Fitting a Minibinder to a DUF2958 Domain

A protein surface that mixes hydrocarbon with charge poses a double problem: a binder must cover the nonpolar side chains without stripping water from charges it cannot pair. The target here, a DUF2958 domain-containing protein from Comamonadaceae, offered such a surface, and the starting design was a 91-residue minibinder. Every structure and outcome described here was computed, and none was measured.

Target sequence: MATPYSHSIAFLGSSAFSFLTDEQFDLLRANGLLARLHEERGELFDPHPVVKLYVPGSRAAWLLSSVDPRTPAIAFGLADLGFPEMGYISLDELEALRVGGEPSVRQDRGFHPAKPLSEYARDARRMGHIVT

Starting binder: NEEEEVERLIFTLAELLGAYISVEVWEDDDGVYHIDWDVERDDDDEDDEEDREDLRILIRALKVIYRRHRFSKDDREELEEFIEILEELAQ

The site was largely helical, with target L27, A30, L33 and L34 lying among the charged E23, D26, R29 and R70. The binder faced it with two helices and a loop. All substitutions were in the binder, and each variant was built on and compared with the working design, the best one so far.

The first variant was E3P+R68L. E3, in helix 1, had no steady target contact, while R68, in helix 2, formed a salt bridge with target E23. The pair was predicted to give a stronger binder and became the working design. P3 stayed clear of the target and L68 only grazed E23, but the pose shifted, bringing binder E2 against target H48 and E5 against P47 and H48. Neither substitution could be credited alone.

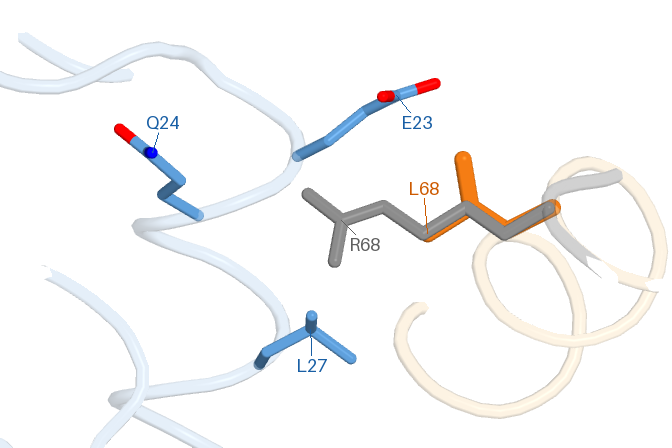
R68L near target E23, Q24 and L27, with the old side chain gray, the new one orange and target residues blue. Only one of the repeated predictions is pictured each time, with dashes for its possible hydrogen bonds; the description keeps to bonds found in a majority of the models.

R8N shortened a helix 1 residue that lay against target H38 and F45. The prediction was no change in binding, and R8 stayed. Asparagine only brushed target L34, H38 and F45, suggesting that arginine's packing added little in this pose.

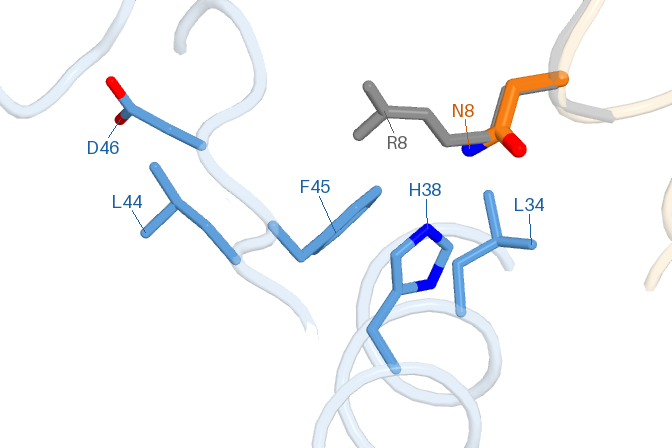
R8N beside target L34, H38, L44, F45 and D46.

R8G+R60Q removed that side chain and altered R60 in helix 2, which packed and paired with target D26 while lying near the like-charged R29. This variant likely ranked far below the working design. No reliable pose emerged. Glycine may have loosened helix 1, but the two effects could not be separated.

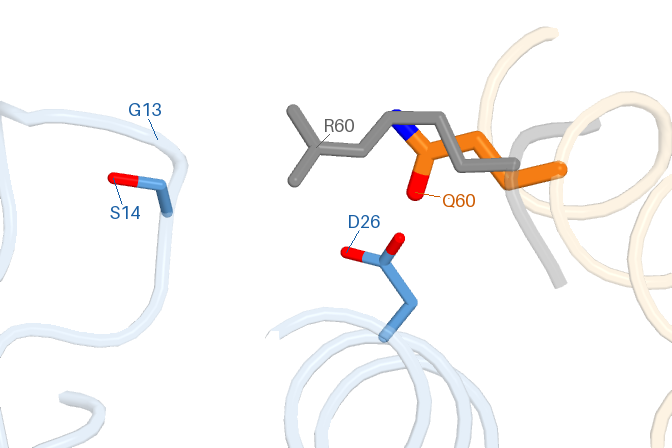
R60Q laid onto the earlier pose, with target G13, S14 and D26.

E5P replaced a helix 1 glutamate that touched target P47 and hydrogen-bonded to H48. It seemed from the model to bind less strongly. P5 made no steady contact, and the shifted pose cost binder E2 and R8 their packing too. Proline lacks a backbone NH and may have distorted the helix.

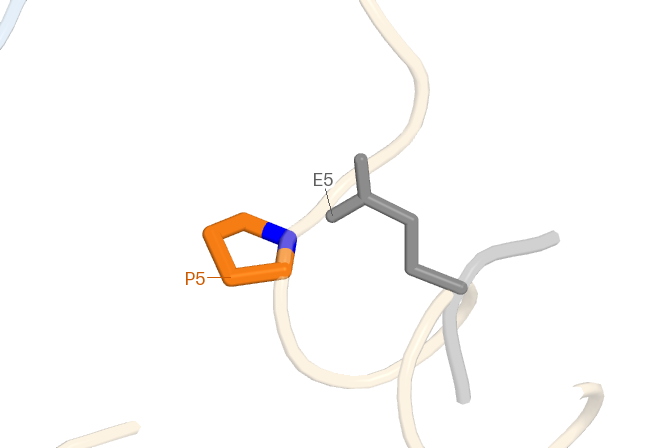
E5P, with the old binder laid onto the new pose and no target residue near enough to draw.

R67K exchanged the helix 2 arginine that formed a salt bridge with target E23. Predicted affinity did not depart from that of the working design, so R67 remained. Lysine kept the bridge and packed against E23, so either positive group apparently served.

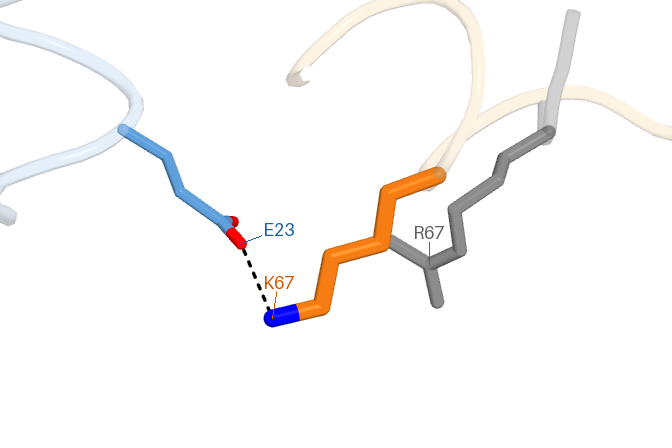
R67K beside target E23.

E50H+L58V changed a loop glutamate paired with target R70 and a helix 2 leucine resting on target A30, L33 and L34. Modelled binding was severely impaired. H50 hydrogen-bonded to R70, but V58 scarcely reached L33, and the pose moved. The shorter valine plausibly left the nonpolar patch underfilled, although this pair alone could not establish that.

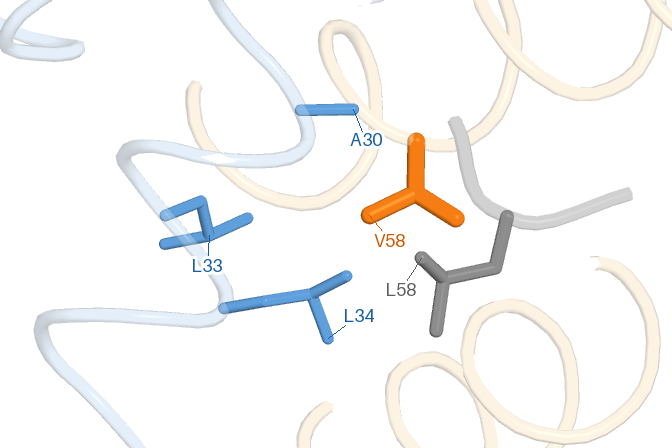
L58V with target A30, L33 and L34.

R67K+L68Y altered two neighbors facing target E23, one bridging to it and the other grazing it. Swapping them in was expected to leave a weaker binder. K67 held the bridge and Y68 hydrogen-bonded to E23, yet the pose shifted and binder E2 and E5 lost contacts around target P47 and H48. Since R67K alone had been neutral, tyrosine was the likelier cause: a new hydrogen bond need not repay losses elsewhere.

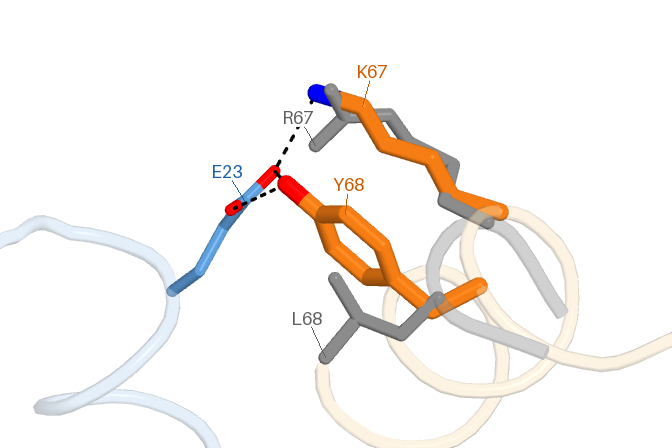
L68Y and R67K beside target E23.

I57Y+R60Q changed the helix 2 isoleucine lying on target R29, A30 and L33, together with the arginine paired with target D26. The forecast was a much worse binder, with no dependable pose. Tyrosine may have been too bulky, though R60Q clouded the interpretation.

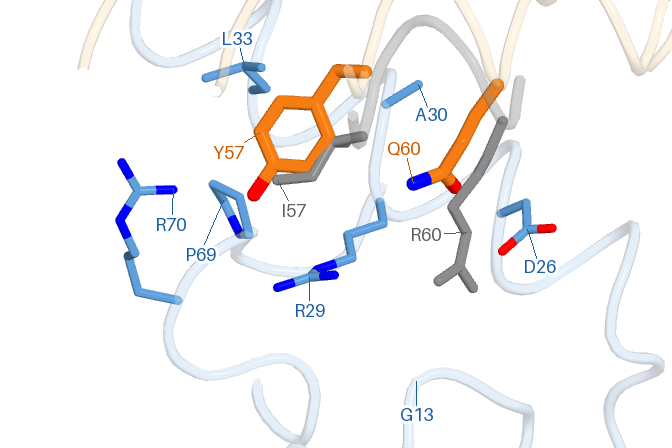
I57Y and R60Q laid onto the earlier pose, with target G13, D26, R29, A30, L33, P69 and R70.

E50H was then tried alone, again replacing the loop's salt-bridge partner for target R70. It likely ranked higher as a binder and was carried forward. H50 had no steady target contact, so the contacts did not explain the gain. The result did point to L58V as the damaging half of the earlier pair.

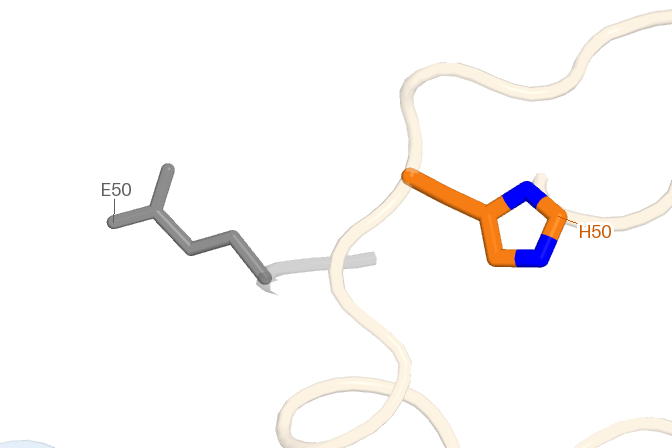
E50H, with the old binder laid onto the new pose and no target residue within drawing distance.

I57F put an aromatic ring where isoleucine met target R29, A30 and L33. In the prediction it appeared to bind far less strongly, and no trustworthy pose was found. A rigid ring probably could not fit where the compact, branched side chain had sat against the target helix.

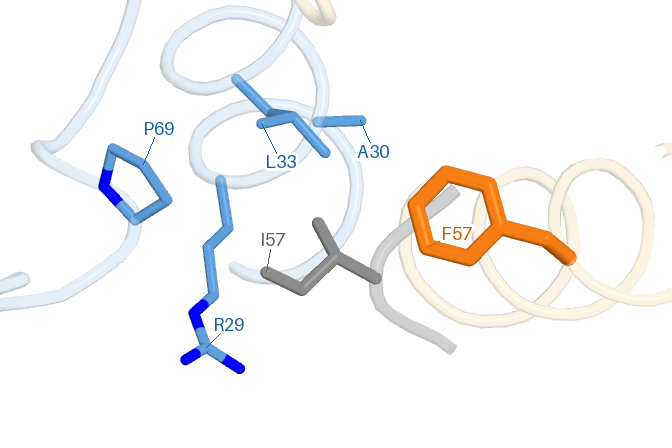
I57F laid onto the earlier pose, with target R29, A30, L33 and P69.

E5I+A61I replaced the glutamate at target P47 and H48 and a helix 2 alanine lightly touching target D26, L27 and A30. Computed affinity declined steeply, leaving no credible pose. Isoleucine at 61 may have wedged the helices apart, but the change at position 5 could also have contributed.

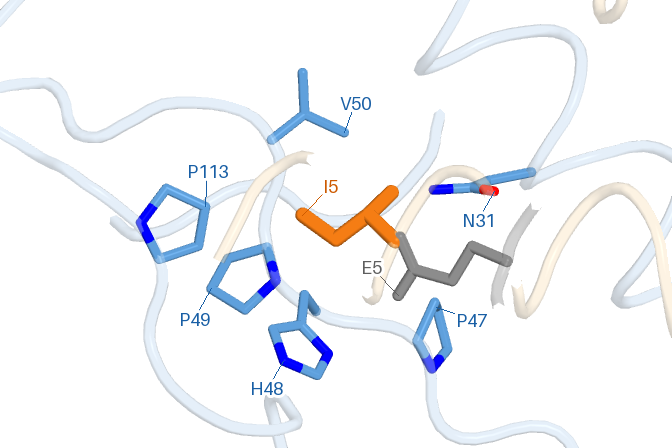
E5I laid onto the earlier pose, with target N31, P47, H48, P49, V50 and P113.

E53R reversed the charge of a helix 2 residue that formed a salt bridge with target R29. Predicted binding was badly impaired. The pose shifted and R53 lay near target R70, so attraction had probably given way to repulsion.

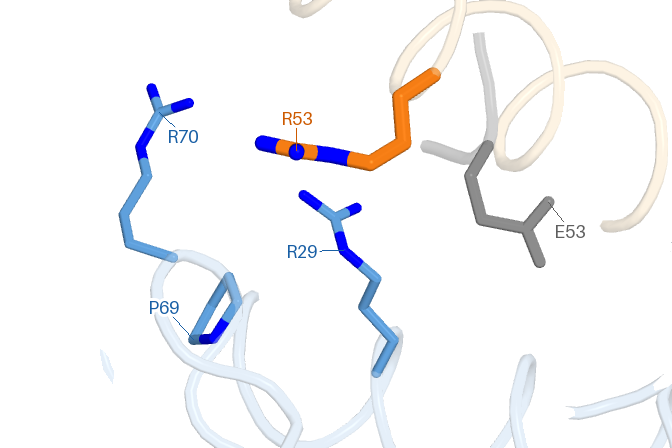
E53R, with the old binder laid onto the new pose, near target R29, P69 and R70.

L58F+A61G enlarged the leucine on target A30, L33 and L34 and trimmed the alanine near target D26, L27 and A30. The exchange was expected to leave a far weaker binder. No convincing pose formed, perhaps because the ring crowded the patch, because glycine destabilized the helix, or both.

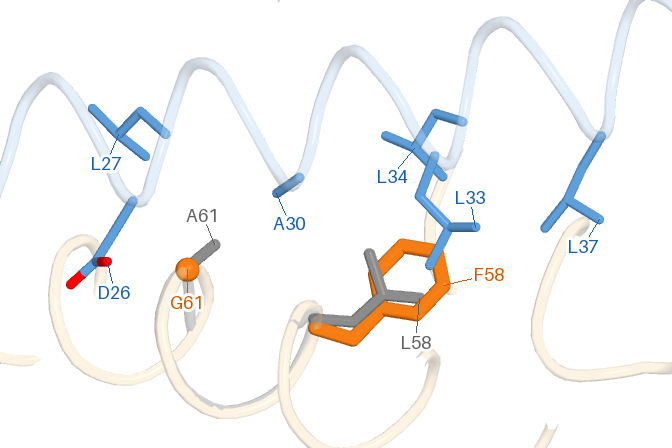
L58F and A61G with target D26, L27, A30, L33, L34 and L37.

I65H changed a helix 2 residue in only glancing contact with target L27. The prediction was a better binder, and it became the working design. H65 packed against L27, while binder R8 gained packing on target L34 and a hydrogen bond to H38, and E5 let go of H48. Fuller coverage of L27 may have helped, as may the new contacts of R8.

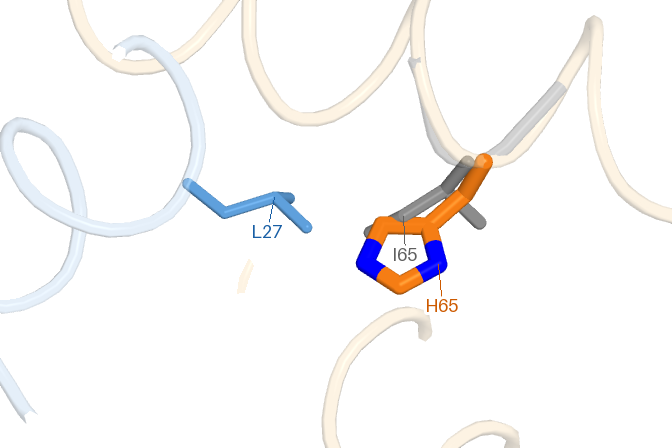
I65H beside target L27.

I57H placed histidine at the position covering target R29, A30 and L33. It likely ranked far lower as a binder. H57 hydrogen-bonded to R29 and still touched L33, but it left A30, and the bridge from binder E53 to R29 vanished, as did the bond from R8 to target H38. As with the other rings here, poor shape was a plausible cause.

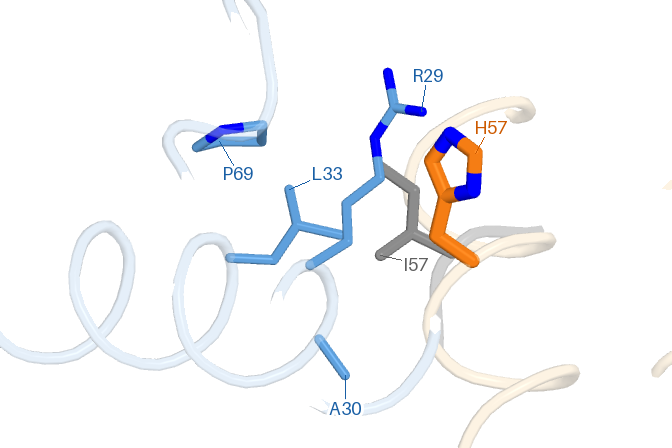
I57H with target R29, A30, L33 and P69.

R60N+V64A shortened the arginine paired with target D26 and the helix 2 valine lying on target E23 and L27. The modelled variant seemed to bind about as strongly and was not kept. Both new residues retained their packing, and binder R67 picked up a salt bridge to D26, possibly compensating for the lost one.

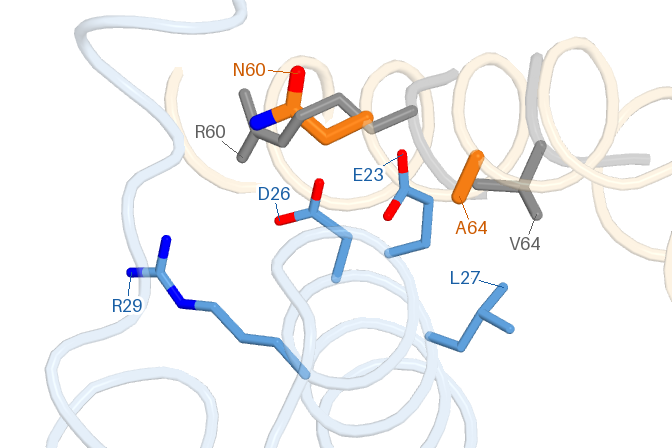
V64A and R60N with target E23, D26, L27 and R29.

The best design overall therefore carried E3P+E50H+I65H+R68L. It was predicted to bind far better than the start, with a confidently modelled interface.

Final binder: NEPEEVERLIFTLAELLGAYISVEVWEDDDGVYHIDWDVERDDDDEDDEHDREDLRILIRALKVHYRLHRFSKDDREELEEFIEILEELAQ

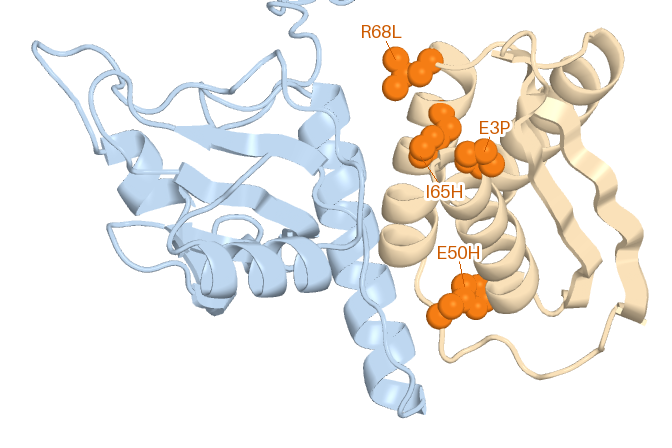
The final complex, with the target pale blue, the binder pale orange and the changed side chains as orange spheres.

For this target, the predictions favored an aliphatic core on helix 2, with binder I57 and L58 covering target A30, L33 and L34. They also favored histidine at 65 against target L27 and a negative charge at 53 facing target R29. Binder R8 and T12 added packing on target L34, while E15, D51 and D54 paired with target R41, R70 and R36, respectively, although only R8 among these was varied.

The edges allowed more freedom: arginine or lysine at 67 suited target E23, the shorter N60 and A64 were tolerated together, and position 50 needed no salt bridge. The predictions argued against rings at 57, arginine at 53, proline at 5 and, less directly, valine at 58 and tyrosine at 68. Phenylalanine at 58, glycine at 8, glutamine at 60, isoleucine at 5 and replacements for A61 appeared only in unfavorable pairs, so they remained suspects without individual proof.